# Engineering a nanobody against a Streptomyces cupin

The starting design was a 124-residue nanobody modelled against a cupin type-2 domain-containing protein from an unclassified Streptomyces, possibly a single domain of that protein. All structures and binding effects described here were computed, not measured.

Target sequence: MRFANGDTYRFAAYWDCLPGGPCRGNHYHLDKTEVMFVISGELRAAYYDLDTGQRFDTVLVAGDLVTVHPRLVHSYMALSPTQVVEVASHAYSPSDTHPYVLL

Starting nanobody sequence: QVQLQESGGGLVQAGESLRLSCAASGGTFSNYVMGWFRQAPGKEREFVASISSSGYPAYAMDFVKGRFTISRDNSKNTLYLQMNSLKPEDTAVYYCAAHGGTVVFNRPSKYDYWGQGTQVTVSS

This is the structural model for those sequences.
Amino acid sequence: MRFANGDTYRFAAYWDCLPGGPCRGNHYHLDKTEVMFVISGELRAAYYDLDTGQRFDTVLVAGDLVTVHPRLVHSYMALSPTQVVEVASHAYSPSDTHPYVLL
Amino acid sequence: QVQLQESGGGLVQAGESLRLSCAASGGTFSNYVMGWFRQAPGKEREFVASISSSGYPAYAMDFVKGRFTISRDNSKNTLYLQMNSLKPEDTAVYYCAAHGGTVVFNRPSKYDYWGQGTQVTVSS
């Protein structure tokens, strides 16, 4: 499966979330790259780069396409009903999903 | 505040290569996500490639994959775009951009700092 950047991805997911629901993410991966496209809604996002020590908070909106590289902690909380499609270089792996709370 | 200056544009023939550079000053270059955008006459500015502060690249649509390579040299505060197998459709003003976040974005509105642009013209 190929996405906008032309790389080969082995896993795809759709998910949605509503305001007042639990945060998504609050983890990082050592080997996985994820590309995330916001179909609709507003999503509060927090990122922490384990290599540089930088924290970045933003709001993702419809049409945003982001690449979450390895060792980037990521967390999401819906500000409005939000729909997302994502693809990843690797399938879900419990051994490569490392908790790290940002939100 | 970071200031960005592109160089390396010019007139080339289809099939040739060109390397763009973007010199950064006035900030800590290693803290920025850097990107290349381009704008052809009468069109909107479009995403070409970006690279995280940690060195992870992302590229626009398949038509640039395999022909273009983004890289950065934090010791020289310089961003690069190697463009191979150029086509007339690649003719545009190429812009260097930066933002102080950690995640790679494809949209121009996510980038806070921009260079003046460098013209790339590819003749058939």
């Amino acid at each position: 499966m190929r996405f906008a950047n032309g790389d080969t991805y082995r896993f795809a997911a759709y998910w949605d979330c509503l305001p007042g629901g639990p945060c998504r993410g609050n983890h990082y991966h050592l080997d996985k790259t994820e590309v995330m496209f916001v179909i609709s809604g507003e999503l509060r996002a927090a990122y922490y780069d384990l290599d540089t020590g930088q924290r970045f908070d933003t709001v993702l909106v419809a049409g945003d396409l982001v690449t979450v590289h390895p060792r980037l902690v990521h967390s999401y909380m819906a500000l409005s009903p939000t729909q997302v499609v994502e693809v990843a270089s690797h399938a879900y792996s419990p051994s490569d999903t490392h908790p790290y709370v940002l939100l | 505040q970071v200031q960005l200056q592109e160089s390396g544009g010019g007139l080339v023939q289809a099939g040739e290569s060109l390397r763009l550079s973007c010199a950064a000053s006035g900030g800590t270059f290693s803290n920025y996500v850097m990107g290349w955008f381009r704008q052809a006459p009468g069109k909107e500015r479009e995403f070409v490639a970006s690279i995280s502060s940690s060195g992870y690249p992302a590229y626009a649509m398949d038509f640039v994959k395999g022909r273009f390579t983004i890289s950065r040299d934090n010791s020289k505060n310089t961003l690069y775009l190697q463009m191979n197998s150029l086509k007339p459709e690649d003719t545009a003003v190429y812009y260097c951009a930066a933002h102080g976040g950690t995640v790679v974005f494809n949209r121009p509105s996510k980038y806070d700092y921009w260079g003046q642009g460098t013209q790339v013209t590819v003749s058939s």

Numbering runs sequentially along each chain, not by an antibody scheme, and residues belong to the nanobody unless marked as the target's.

CDR3 lay along the target's strands, with V104 and N106 forming backbone hydrogen bonds to target T67 and L65. H99, T102, V103 and F105 gathered around target F56, while R107 and K110 formed salt bridges with target D64. In CDR2, Y56 rested on the loop residues H69 and P70 of the target. Y59 and the framework residues M61 and K65 met the target's N-terminal segment.

Each mutant was made from, and compared with, the best design so far, called the reference. Replacements were carried forward only where stated.

## 1. H99K

Under H99K, predicted affinity moved downward. The CDR3 histidine had packed on target F56, whereas lysine only grazed it, and T102 also lost its packing there. A flexible, charged chain was probably a poorer partner for the aromatic ring in this pose.

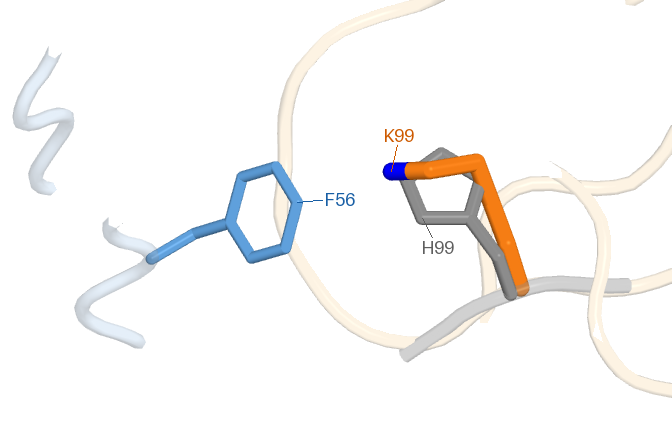
H99K beside target F56, with the old side chain gray, the new one orange and target residues blue. These views use one predicted model apiece and draw its polar contacts as dashes; the text counts only contacts that most of the models share.

## 2. N31A

With N31A swapped in, the nanobody was predicted to bind much like the reference. This CDR1 position lost its packing on target Q54 but kept its hydrogen bond, which came from the backbone. A58 gained packing on target T67. The asparagine side chain appeared dispensable.

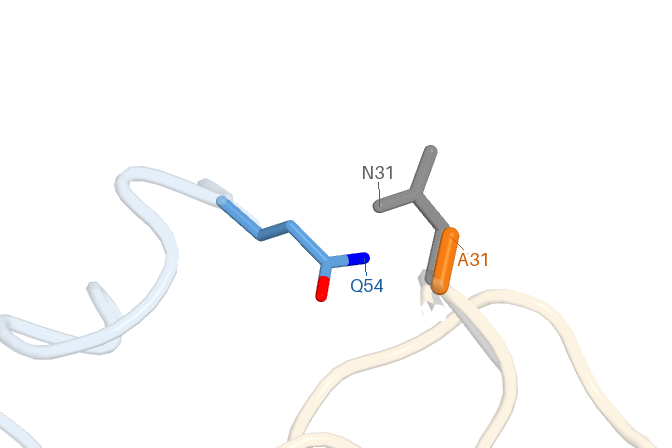
N31A beside target Q54.

## 3. S53G+S54T+V103I

The S53G+S54T+V103I mutant probably bound about as strongly as the reference. The two CDR2 replacements removed hydrogen bonds to target Q54 and D49. In CDR3, isoleucine kept valine's packing on target Y47 and F56 and exchanged target L72 for V66. A58 gained packing on target T67, while H99 lost its hold on target F56. Either the changes were individually minor or they offset one another.

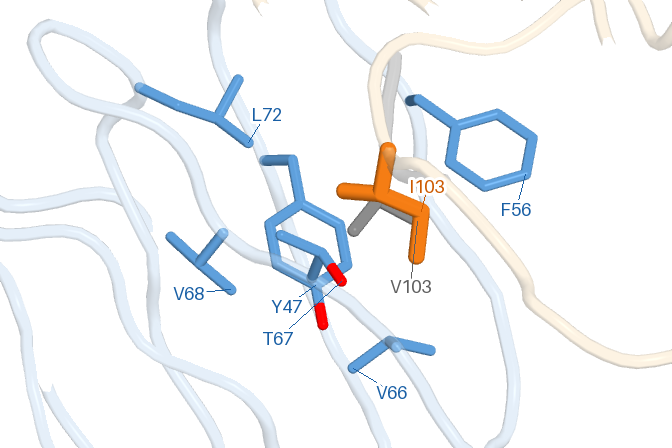
V103I among target Y47, F56, V66 and L72.

## 4. G100N

G100N left the nanobody likely on par with the reference. The CDR3 glycine had brushed target Q54, and asparagine touched target Q54 and F56 just as lightly. There seemed to be room for a polar side chain but little for it to do. Framework K65 lost its packing on target G6 at no evident cost.

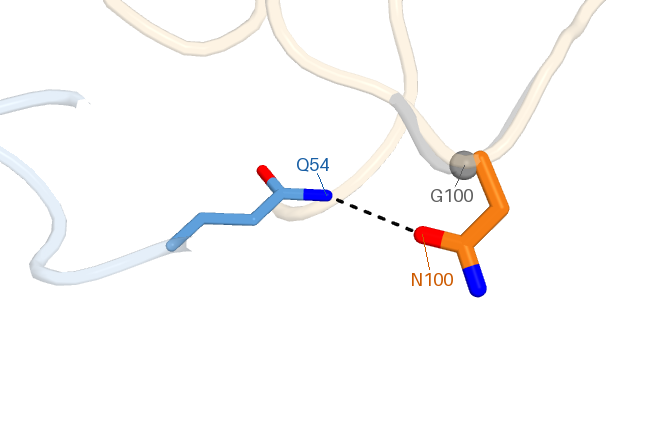
G100N beside target Q54.

## 5. V104D

Under V104D, predicted affinity fell sharply. Valine had packed on target T67 while pairing with its backbone, and the mutant could not be placed reliably on the target. Aspartate favors extended strands much less than valine does, and its charge is costly to bury. Either property could have disturbed the pairing.

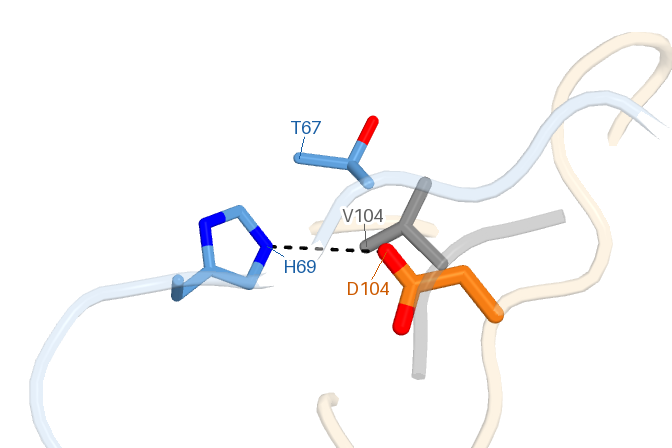
V104D near target T67 and H69.

## 6. G101R

Swapping in G101R gave a much weaker predicted binder. The CDR3 glycine had sat in light contact with target Q54 and F56, and with arginine no dependable binding arrangement emerged. The long side chain may have lacked room, or the loop may have needed a backbone shape that glycine adopts easily.

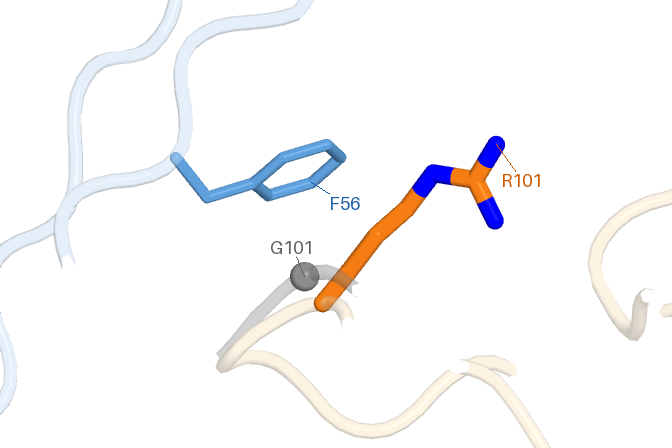
G101R near target F56.

## 7. T102F+V103M+V104L

The T102F+V103M+V104L mutant probably bound far less strongly. The original CDR3 residues had covered target Y47, D49, Q54, F56, T67 and L72, but the mutant's placement was uncertain. All three replacements added bulk and removed β-branching, so crowding or a less stable strand was plausible. No single one could be blamed.

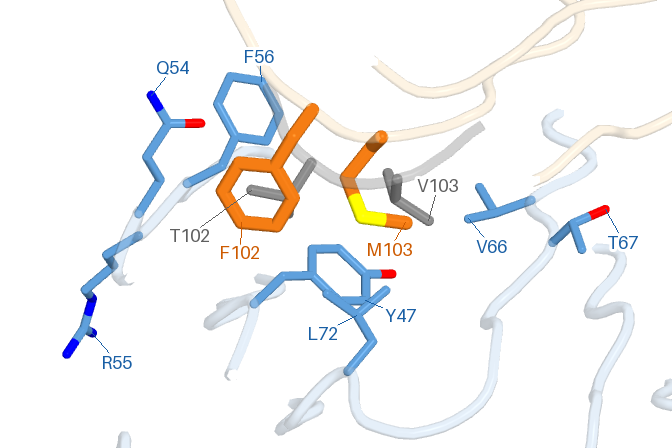
T102F and V103M near target Y47, Q54, F56 and L72.

## 8. Y59F

Y59F gave a nanobody likely equal to the reference. The CDR2 tyrosine had packed on target N5 and shared a backbone hydrogen bond with it, whereas phenylalanine only skimmed target A4 and N5. Neither the hydroxyl nor close contact here seemed to contribute much.

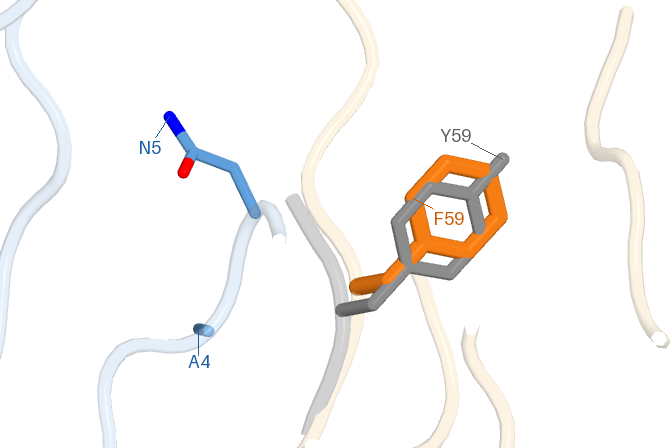
Y59F beside target A4 and N5.

## 9. S52F+T102Y+K110P

Under S52F+T102Y+K110P, predicted affinity declined, and the complex could not be modelled with confidence. Aromatic rings replaced S52, which had grazed target H69, and T102, which had packed on target D49, Q54 and F56. Proline removed the lysine that bonded to target D64 and the backbone of target V59. Crowding, lost charge and a constrained loop could each have contributed.

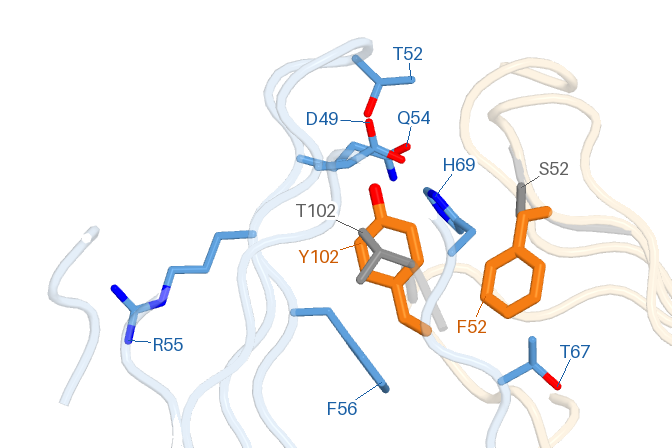
T102Y and S52F laid onto the earlier design's pose, near target D49, Q54, F56 and H69.

## 10. V103A

With V103A swapped in, the nanobody became a weaker predicted binder. Valine had packed against target Y47, F56 and L72, but alanine retained only target Y47. New packing between F105 and target T58 did not make up the difference. Together with the tolerated isoleucine in mutant 3, this suggested a hydrophobic patch that needed more than a methyl group to fill it.

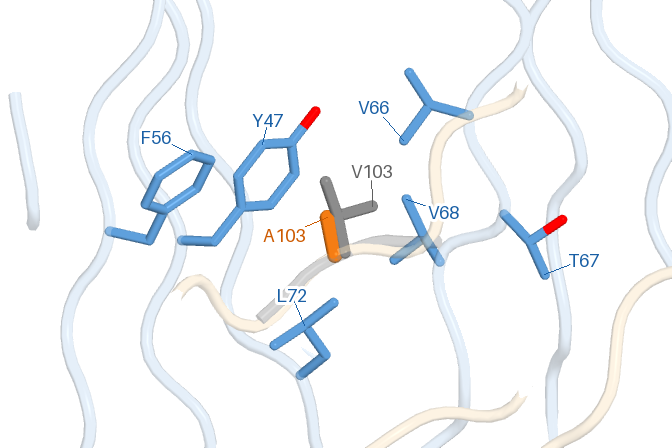
V103A facing target Y47, F56 and L72.

## 11. Y59E

The Y59E mutant probably bound as strongly as the reference. Glutamate lost both of tyrosine's interactions with target N5 and made no lasting contact of its own. As with Y59F, this position appeared to matter little despite its contacts in the starting model.

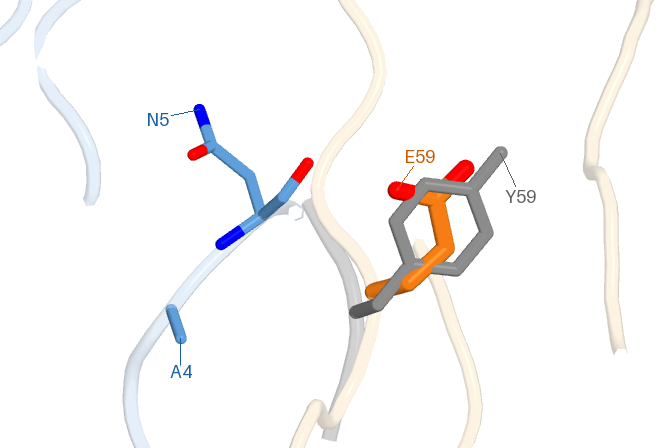
Y59E near target A4 and N5.

## 12. S52A+Y56D+Y59E

S52A+Y56D+Y59E made a likely much poorer binder, with no trustworthy position on the target. Y59E had been tolerated alone, and S52 had only grazed target H69. Suspicion therefore fell on Y56D, which put a small, charged group where a ring had packed on target H69 and P70, although the combination could not establish this.

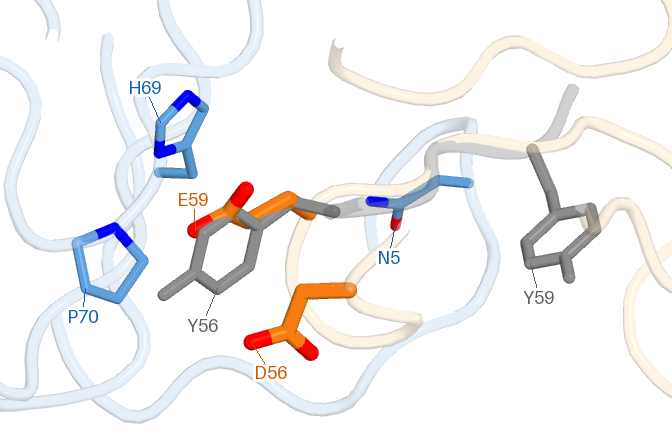
Y59E and Y56D laid onto the earlier design's pose, near target N5, H69 and P70.

## 13. A58G

Under A58G, predicted affinity moved upward, and the mutant became the reference. Both alanine and glycine touched target T67 only lightly, so the local contact explained little. Elsewhere, M61 gained packing on target L65, F105 reached target D64, and N106 bonded to the backbone of target G63. The hydrogen bonds of N31 and S54 were lost, as was K65's packing. A more flexible CDR2 may have let the nanobody settle differently against the target strand.

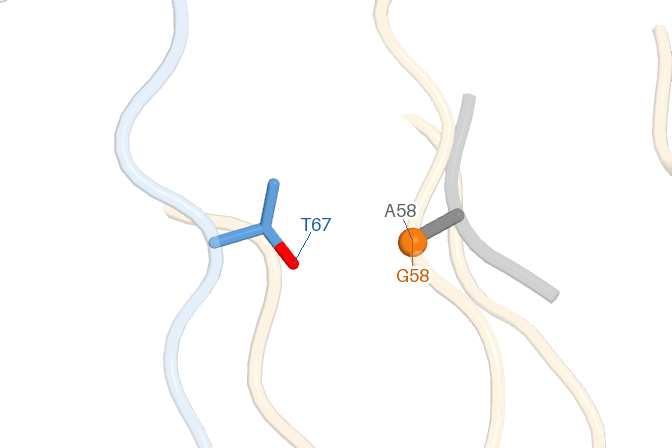
A58G beside target T67.

## 14. F105M

Swapping in F105M produced a stronger predicted binder, which became the reference and kept G58. The CDR3 phenylalanine had packed on target L60, D64 and V66. Methionine retained only target V66, while R107 gained packing on target D64. Despite its smaller footprint, the flexible hydrophobic chain may have fitted better than a rigid ring and left room for the arginine.

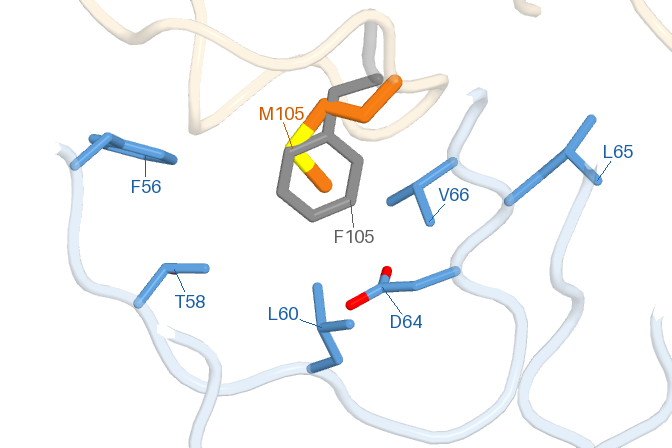
F105M among target F56, L60, D64 and V66.

## 15. P57T

The P57T mutant probably bound far less strongly. The CDR2 proline had brushed target T67, and threonine made only glancing contact with target N5 and T67. M61 gained packing on target F3, while R107 lost a hydrogen bond to the backbone of target V59. These changes hardly accounted for so large a drop. Losing proline's rigidity next to G58 may have left the loop too loose.

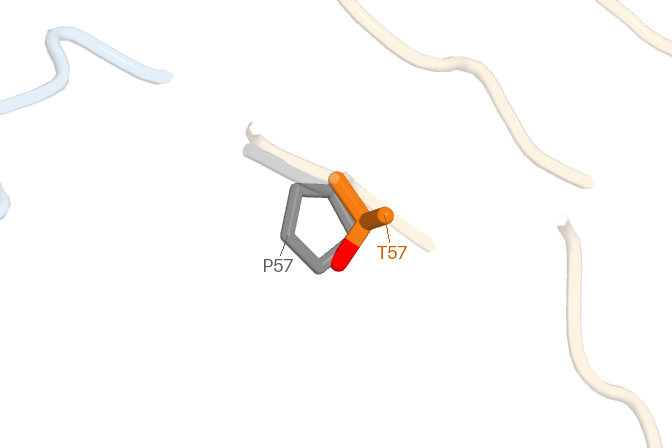
P57T, with no target residue close enough to be drawn.

## 16. T102S

T102S left a nanobody likely on par with the reference. Threonine had packed on target D49, Q54 and F56, whereas serine touched these and their neighbors only lightly. M61 gained packing on target F37. The methyl group thus seemed unnecessary when a small hydroxyl-bearing side chain remained.

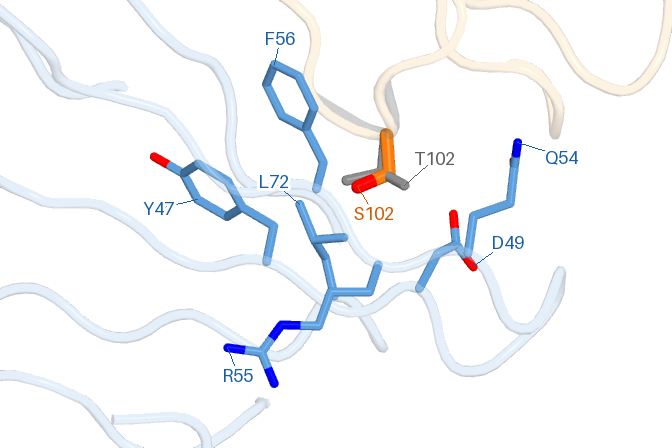
T102S among target Y47, D49, Q54 and F56.

## 17. K110Q

Under K110Q, predicted affinity dropped steeply. In the reference, this CDR3 lysine hydrogen-bonded to target T58, but glutamine merely grazed target D64. R107 shifted its hydrogen bond from the backbone of target V59 to that of target A62, and M105 gained packing on target F56. Lysine's reach and its positive charge near the acidic target D64 probably helped hold this end of the loop.

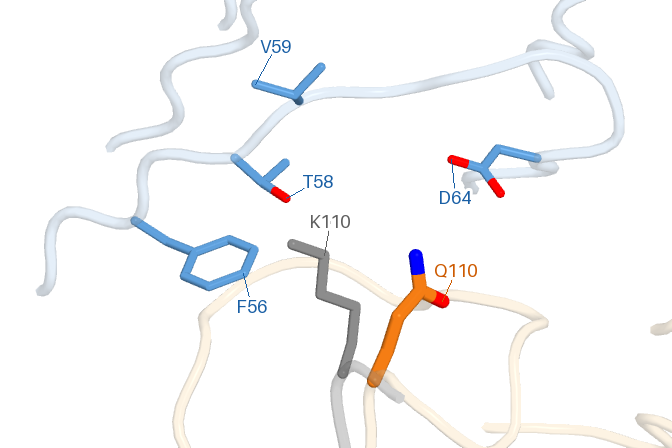
K110Q near target T58, V59 and D64.

## 18. P57T+G58L+H99K

With P57T+G58L+H99K swapped in, the nanobody became a stronger predicted binder and the new reference, retaining M105. Its pose shifted. Where proline and glycine had only skimmed target T67, T57 now made a backbone hydrogen bond to it, and L58 packed on target V35 and L65. K99 gave up histidine's contact with target F56. T102 gained a hydrogen bond to target D49 and M105 packed on target F56, while T102 and V103 lost some packing.

P57T and H99K had each been unfavorable alone, so their effects evidently depended on context. Leucine may have anchored CDR2 on a hydrophobic patch, letting the backbone at position 57 bond to the target. G58L was not tested alone, however, so the gain belonged to the combination.

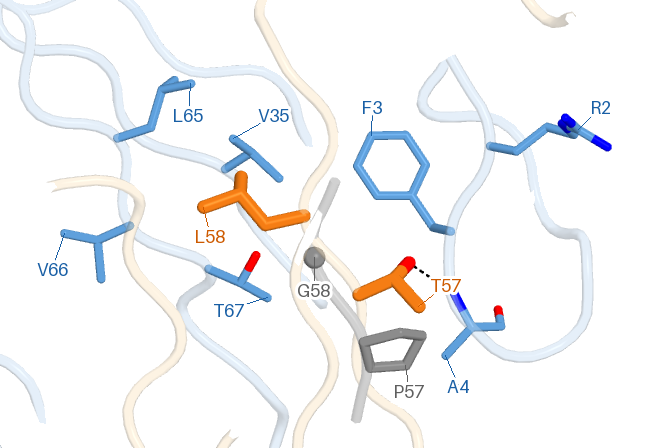
G58L and P57T near target V35, L65 and T67.

## 19. Y56D+L58I+Y59D

The Y56D+L58I+Y59D mutant probably bound far less strongly, and the pose moved again. D56 lost tyrosine's packing on target H69 and P70, I58 kept target L65 but lost target V35, and D59 made only faint contacts. T57's hydrogen bond and M61's packing on target L65 also disappeared. New contacts from M61 to target R2 and from T102 to target H69 did not compensate. Y56D had now appeared in two large losses, though never alone.

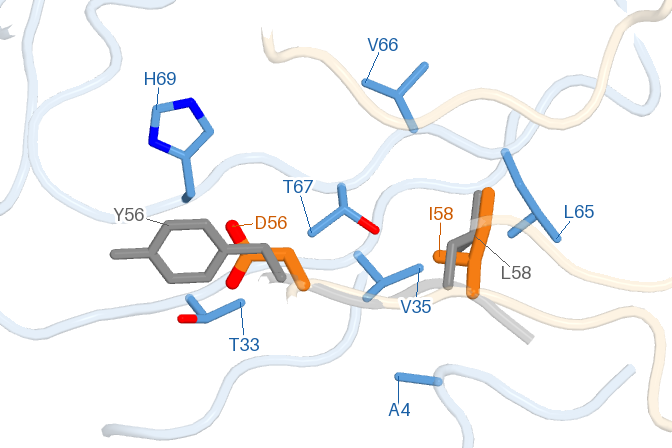
L58I and Y56D near target V35, L65, T67 and H69.

## The final design and what the target favors

Mutant 18 was the best design, with a confidently modelled interface and much stronger predicted binding than the start. Its net changes were P57T+A58L+H99K+F105M.

Final nanobody sequence: QVQLQESGGGLVQAGESLRLSCAASGGTFSNYVMGWFRQAPGKEREFVASISSSGYTLYAMDFVKGRFTISRDNSKNTLYLQMNSLKPEDTAVYYCAAKGGTVVMNRPSKYDYWGQGTQVTVSS

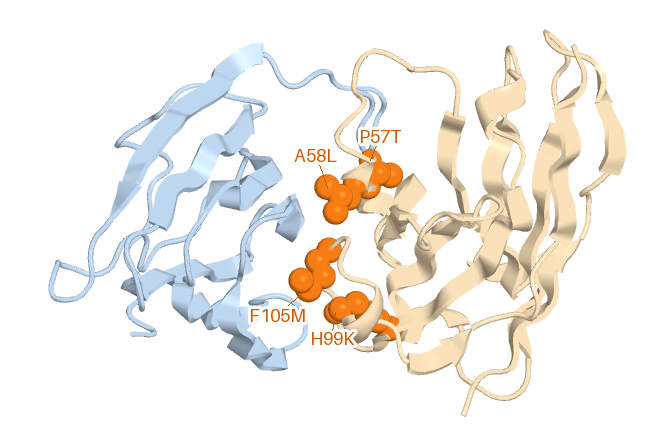
The final complex, with the target pale blue, the nanobody pale orange and the side chains that differ from the start as orange spheres.

The predictions favored a CDR3 paired through the backbones of V104 and N106 with target T67 and L65. Around that pairing, they favored a small hydroxyl-bearing residue at 102, valine or perhaps isoleucine at 103 against target Y47 and F56, and methionine at 105 against target F56 and V66. R107 supplied a salt bridge to target D64, and lysine was strongly preferred to glutamine at 110, beside target T58.

In CDR2, the best model kept an aromatic residue at 56 on target H69 and P70. It combined T57 with a hydrophobic L58 on target V35 and L65, supported by framework M61 on target F37 and L65. Positions 31, 59 and 100 tolerated the single replacements tried.

The predictions argued against arginine at 101, alanine at 103, aspartate at 104, and threonine at 57 beside a glycine at 58. With less certainty, since these came only in combinations, they also disfavored aspartate at 56 and added bulk across positions 102 to 104.